Side-chain edits to a nanobody against a DUF5615 protein

The target is a DUF5615 domain-containing protein from Cyanobacteriota.

Target sequence: MRILFDQGTPAPLRRSLTAHVVSTAYEQGWSTVTNGDLIRLAEQQGFELLITTDTNLRYQQNLQERTIAILVLSTTSWPRIRAAADQVVEVVADLSAGDYCELRIP

Starting nanobody, numbered sequentially along the chain: EVQLVESGGGLVQPGGSLTLSCAASGFIFVLMTMAWYRQAPGKKRELVAYIKGEIVLKYMKSVKGRFTISRDNAKNSVYLQMNSLRAEDTAVYYCAAIHDDSKSHYWGQGTLVTVSS

The two are predicted to dock like this:
Amino acid sequence: MRILFDQGTPAPLRRSLTAHVVSTAYEQGWSTVTNGDLIRLAEQQGFELLITTDTNLRYQQNLQERTIAILVLSTTSWPRIRAAADQVVEVVADLSAGDYCELRIP
Amino acid sequence: EVQLVESGGGLVQPGGSLTLSCAASGFIFVLMTMAWYRQAPGKKRELVAYIKGEIVLKYMKSVKGRFTISRDNAKNSVYLQMNSLRAEDTAVYYCAAIHDDSKSHYWGQGTLVTVSS
């Protein structure tokens, strides 16, 4: 799967997603793009999954129009995300086009 | 004996909101994935959303951004908050409990939601 990380998603998480092609918003030159524009650009460039830490995304964006899958992580903390990396991998493997999933990391 | 009892269905206008509830008994609630399904007349039953533990919340494309699933383990209950309702959301809504290991499904009897002007 072609996966995009937003700016809030820790880049080291890509080490757990080696079965996929991971890019970051920084690598794409999209560091200052709002999440609405980020989602649109990601779809236009053929990304299949956006991983984001923006927990307000569901309230601020019209998700009904989007074909890209979205996974929201509940924290920006790399240590907490690292401890849950196996759950991230499992959830990513179960995602289909247009799915929306939240992962609440303790 | 396993029982799942849905409530909160009814008639609502397009753009309106409704909260469905499901009270569960007869099993260890915290060990089950809880889900909502729906079936419109002449259609196959389809998954709407599920909540695995208190950690994984997943929504199907047709309802994402409009519906919210939640659970209250102290009350052995699962909820579906439905906002921005559309005519296409008209269906019988079923509560389901899914045993993670066996994949066995337990079903409620359903509650009718009608979205009509």

All structures and outcomes described here are computed predictions, plausible but unverified by experiment.

1. The first design carries I55N in the binder's CDR2, and the edit is expected to enhance affinity. Isoleucine rests against target R104 and shares a backbone hydrogen bond with it. Asparagine keeps both contacts and adds hydrogen bonds to target Q87 and the R104 backbone, which probably outweigh a lost salt bridge between binder K58 and target D94. This design becomes the parent sequence.

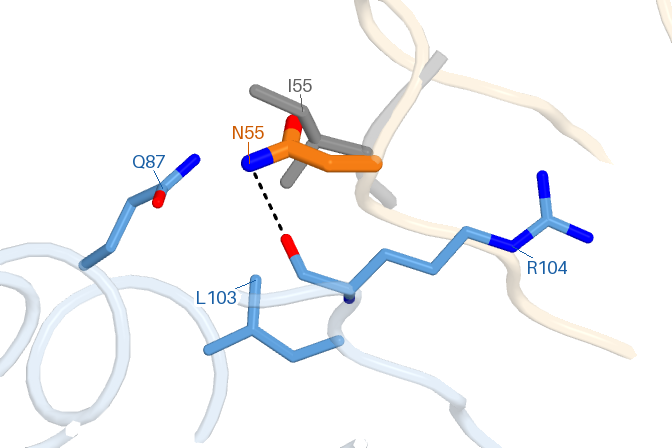
I55N is shown with the old side chain in gray, the new one in orange, and target Q87, L103 and R104 in blue. Each close-up shows one of several predicted models, with close polar atoms joined by dashes; the description keeps to bonds found in a majority of the models.

2. With N55D, the modelled interface deteriorates. Aspartate retains only the backbone pairing with target R104. It resembles asparagine in shape, but its side chain cannot donate a hydrogen bond, a likely reason for the loss. Gains elsewhere, including the restored bridge from binder K58 to target D94, do not compensate.

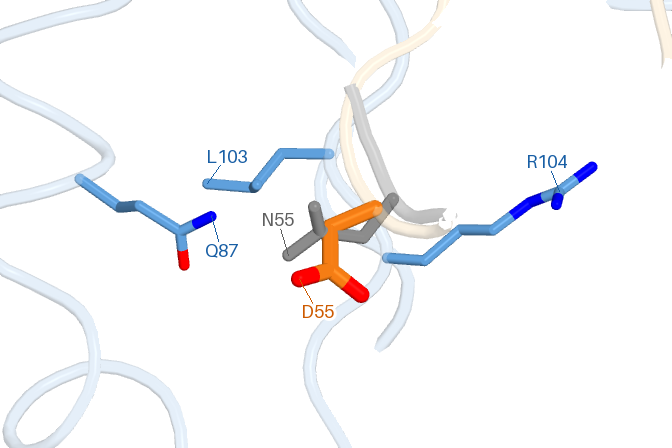
N55D is shown beside target Q87, L103 and R104.

3. N55F is predicted to destabilize the complex. The backbone bond to target R104 survives, but the ring cannot reproduce the amide's hydrogen bonds and does not settle against R104. The site appears to reward polar bonding over hydrophobic bulk.

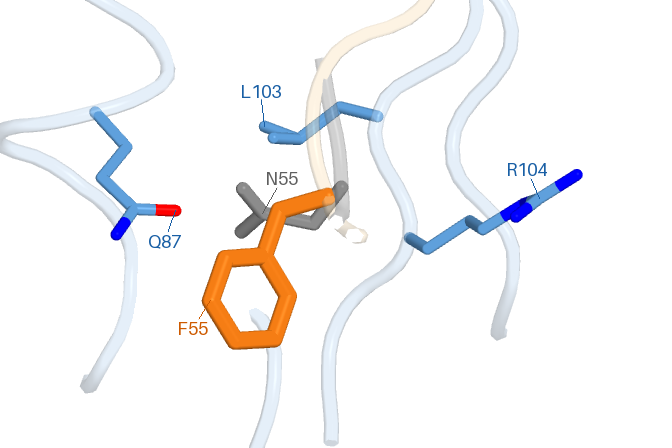
N55F appears with target Q87, L103 and R104.

4. K58Y, also in CDR2, is expected to reduce affinity sharply. In the parent sequence, lysine lies against target D99, forms a salt bridge with it and hydrogen-bonds to the backbone of target D94. The tyrosine design cannot be placed reliably, so the missing positive charge is only an inferred cause.

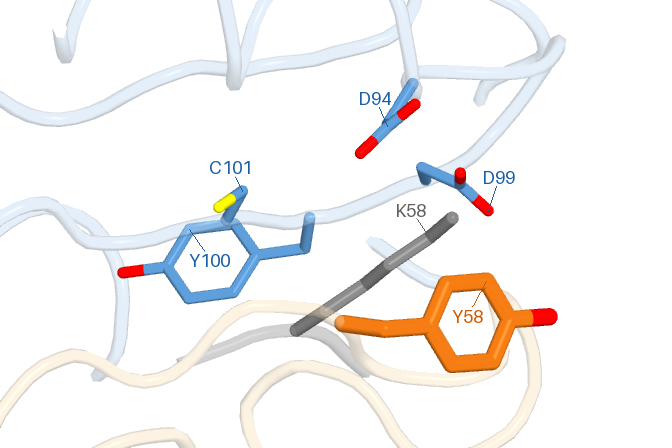
K58Y is overlaid on the parent sequence's pose, near target D94, D99, Y100 and C101.

5. The edit K58N is predicted to diminish binding. Asparagine hydrogen-bonds to target D99 and touches both D99 and C101, but the salt bridge disappears, and binder Y59 no longer rests on target Y100. A neutral hydrogen bond seems only a partial substitute for the charge pair.

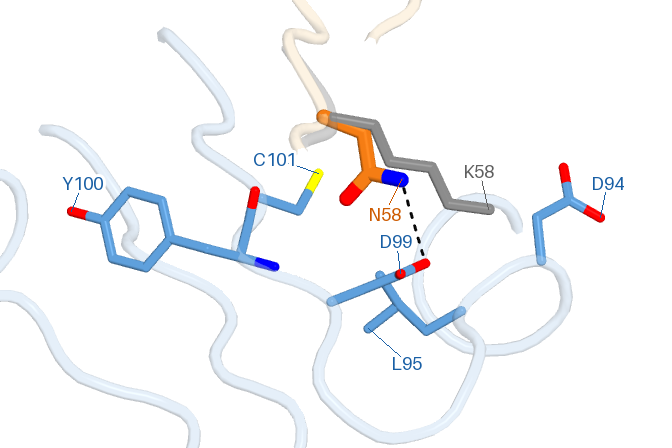
K58N is drawn among target D94, L95, D99, Y100 and C101.

6. Under N55E, the modelled interface deteriorates severely, and no dependable binding geometry emerges. Glutamate, like aspartate, lacks a side-chain donor, and its extra length may further disturb the site where asparagine bonds to target Q87 and R104.

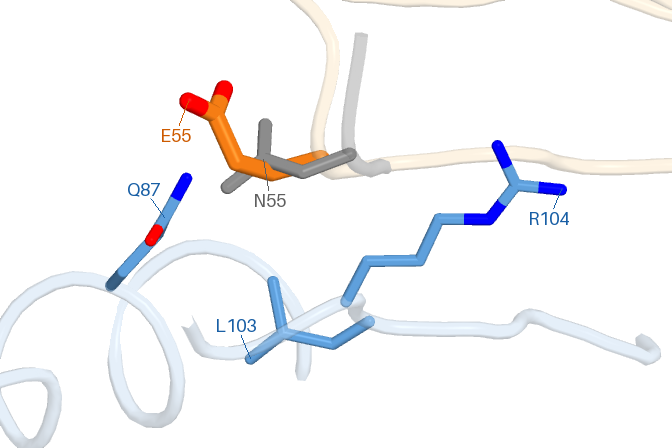
N55E is shown with target Q87, L103 and R104.

7. Y59V, further along CDR2, is expected to reduce affinity. Valine preserves the backbone hydrogen bond with target Y100 but loses tyrosine's packing against it, presumably because it is too short. New contacts from binder R66 and S84 to target Q61 do not make up the difference.

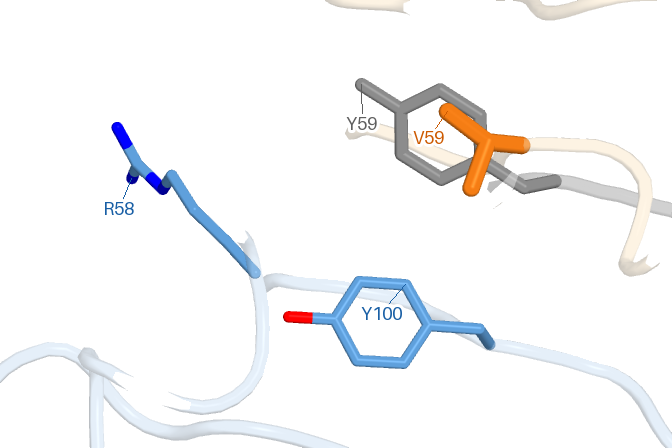
Y59V appears beside target R58 and Y100.

8. The Y59R edit is predicted to destabilize the complex greatly. The model finds no trustworthy arrangement, leaving the new contacts unknown. A flexible, charged side chain is plausibly a poor replacement for the ring that lies against target Y100.

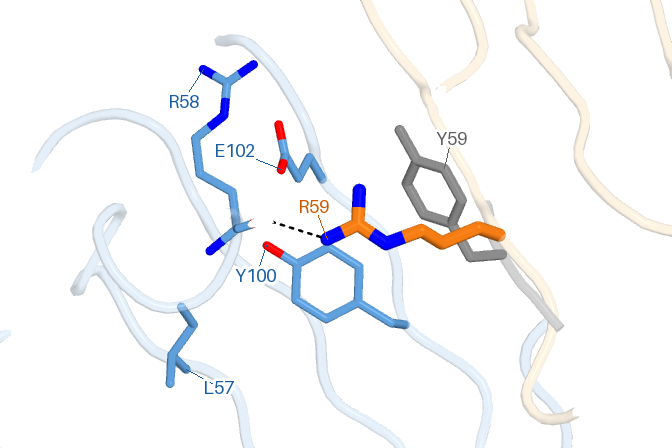
Y59R is drawn with target L57, R58, Y100 and E102.

9. D100R, a charge reversal in the binder's CDR3, is predicted to boost binding. Neither aspartate nor arginine makes a persistent contact with the target, so the contacts do not explain the gain. The parent sequence now carries I55N and D100R.

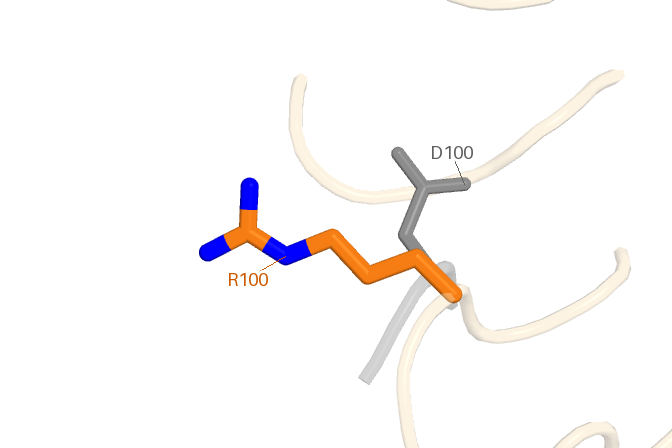
D100R is shown with no target residue close enough to draw.

10. In CDR2, L57D is expected to reduce affinity substantially. Leucine leans on target R104 while its backbone pairs with target E102. Aspartate keeps that pairing and forms a salt bridge with R104, but brings negative charge close to E102, and binder Y59 loses its packing on target Y100. Repulsion and aspartate's low preference for strand geometry may together outweigh the new bridge.

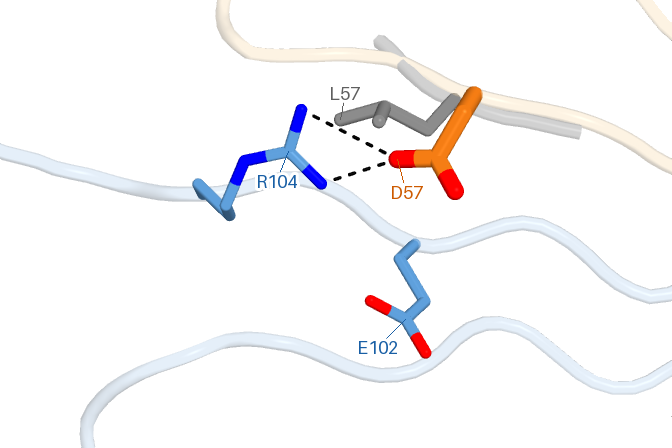
L57D appears with target E102 and R104.

11. L57R leaves predicted binding essentially unchanged and is not carried forward. Arginine keeps the backbone bond to target E102, gives up the packing on target R104 and approaches the like-charged target R58. This tolerance suggests that leucine's packing is dispensable if the replacement suits an extended backbone, as arginine generally does.

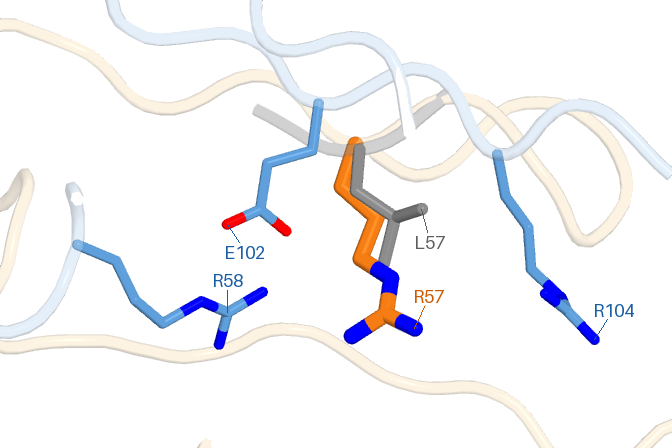
L57R is shown among target R58, E102 and R104.

12. With K58W, the modelled interface deteriorates markedly. Lysine packs against target D99 and pairs with its charge, whereas the tryptophan design has no reliable placement. As with tyrosine, a bulky neutral ring appears ill suited to this acidic site.

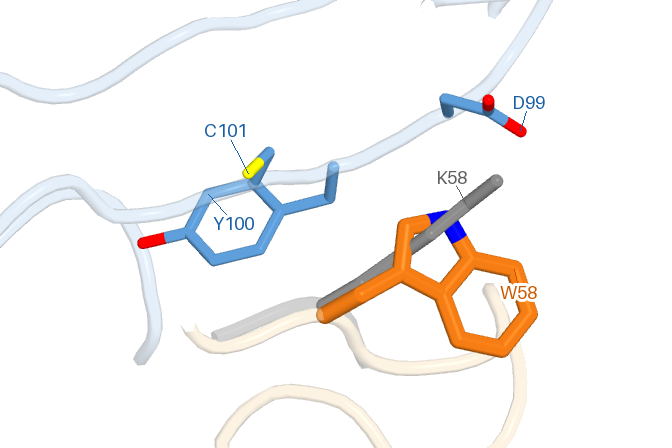
K58W is drawn beside target D99, Y100 and C101.

13. K58E is predicted to diminish binding severely. The geometry of the complex is uncertain, but glutamate would turn lysine's attraction to target D99 into repulsion. Every replacement tried here removes the positive charge, and each fares worse.

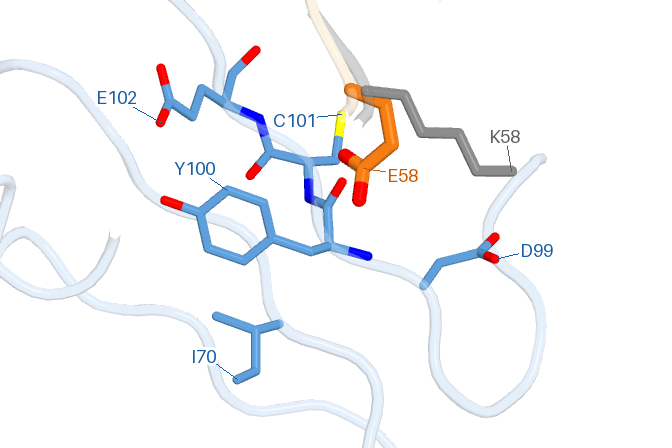
K58E is overlaid on the parent sequence's pose, with target I70, D99, Y100, C101 and E102.

14. The edit L57P is predicted to destabilize the complex strongly, and it yields no credible bound arrangement. Proline lacks a backbone amide hydrogen and constrains the chain, so it probably disrupts the pairing that leucine makes with target E102.

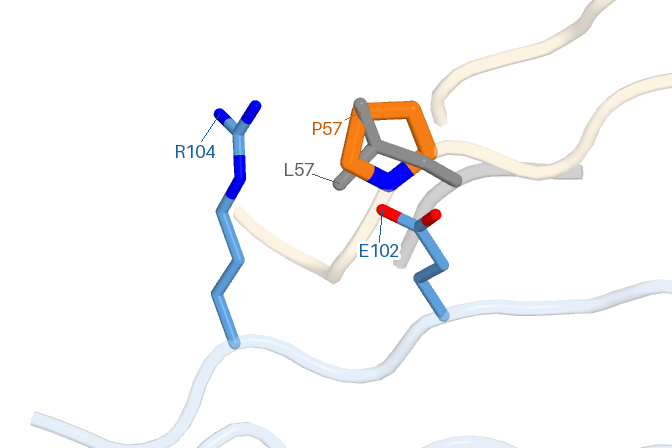
L57P is overlaid on the parent sequence's pose, beside target E102 and R104.

15. E54Y, in CDR2, is expected to reduce affinity greatly. Glutamate and tyrosine each only graze target R104, so the contacts offer no explanation for a loss of this size.

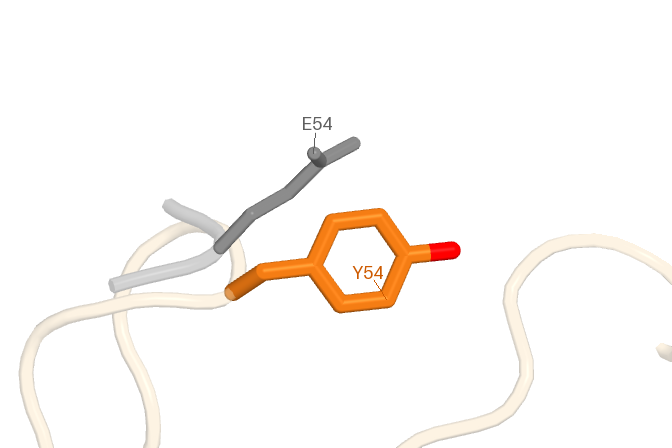
E54Y appears with no target residue near enough to draw.

16. Y59W is predicted to diminish binding. Tryptophan retains tyrosine's backbone bond and packing with target Y100, and also reaches target E102. These contacts do not account for the decline, although the larger ring may fit less comfortably.

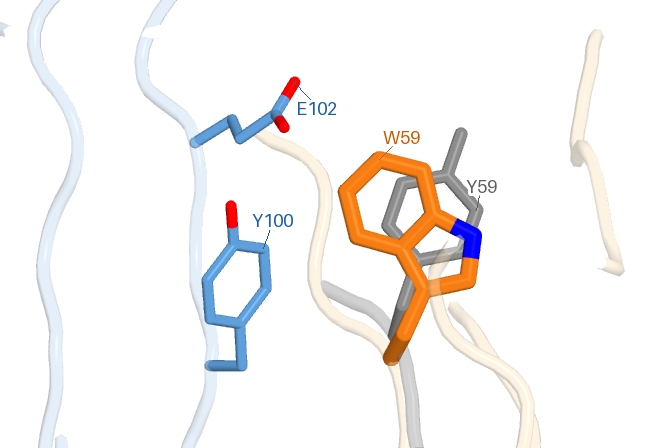
Y59W is shown with target Y100 and E102.

17. With L57F, the modelled interface improves, and the edit joins the parent sequence. Phenylalanine has the same partners as leucine, pairing with the backbone of target E102 and resting on target R104. Its flat ring may offer that arginine a better surface, perhaps through a cation–π interaction, while remaining compatible with strand geometry.

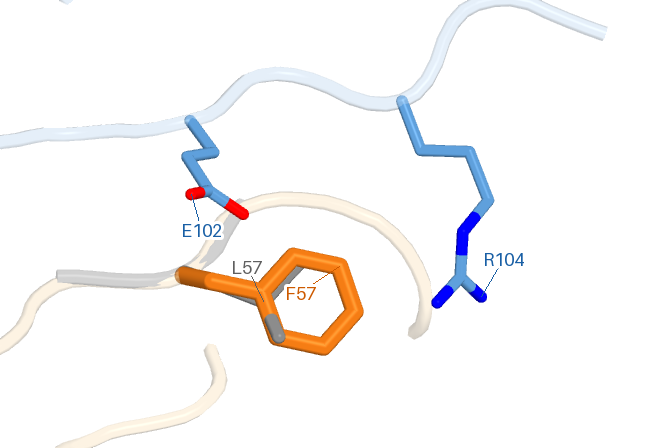
L57F is drawn beside target E102 and R104.

The best design combines I55N, L57F and D100R, and is predicted to bind far better than the starting nanobody.

Final sequence: EVQLVESGGGLVQPGGSLTLSCAASGFIFVLMTMAWYRQAPGKKRELVAYIKGENVFKYMKSVKGRFTISRDNAKNSVYLQMNSLRAEDTAVYYCAAIHRDSKSHYWGQGTLVTVSS

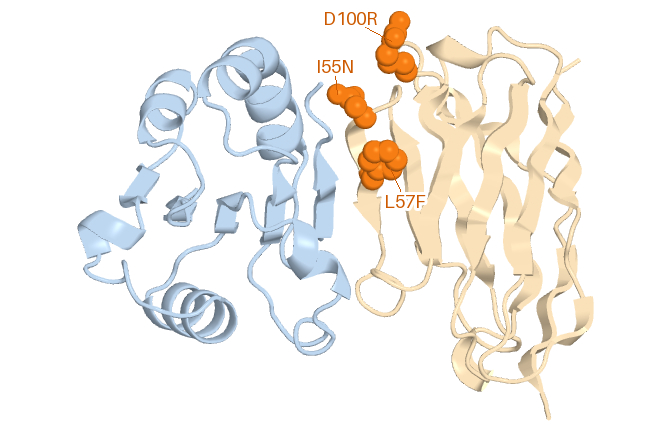
The whole final complex shows the target in pale blue, the binder in pale orange and the side chains changed by I55N, L57F and D100R as orange spheres.

The predictions favor a binder whose CDR2 runs along the target like an added strand, with binder positions 55, 57 and 59 making backbone hydrogen bonds to target R104, E102 and Y100, respectively. Among the side chains tried, they prefer asparagine at 55 for bonding to target Q87 and R104, phenylalanine at 57 against target R104, lysine at 58 beside target D99, and tyrosine at 59 against target Y100. Binder E54 and R100 are also favored, for reasons the contacts do not reveal.

Unedited positions complete the final modelled interface, though their preferences are untested. Binder K52 forms a salt bridge with target D94, and binder V56 rests on target V91. In the binder's framework, K61 and K64 hydrogen-bond to the target backbone and lie against target L63 and Y100, while binder G65 pairs with the backbone of target R58.

The predictions disfavor acidic residues or phenylalanine at binder position 55, aspartate or proline at 57, loss of the positive charge at 58, and tyrosine at 54. At 59, the smaller, larger and charged replacements all fall short of tyrosine. Overall, they favor keeping the backbone pairing intact and matching each side chain to all of its neighbors, since an added salt bridge or a wider contact can still accompany weaker predicted binding.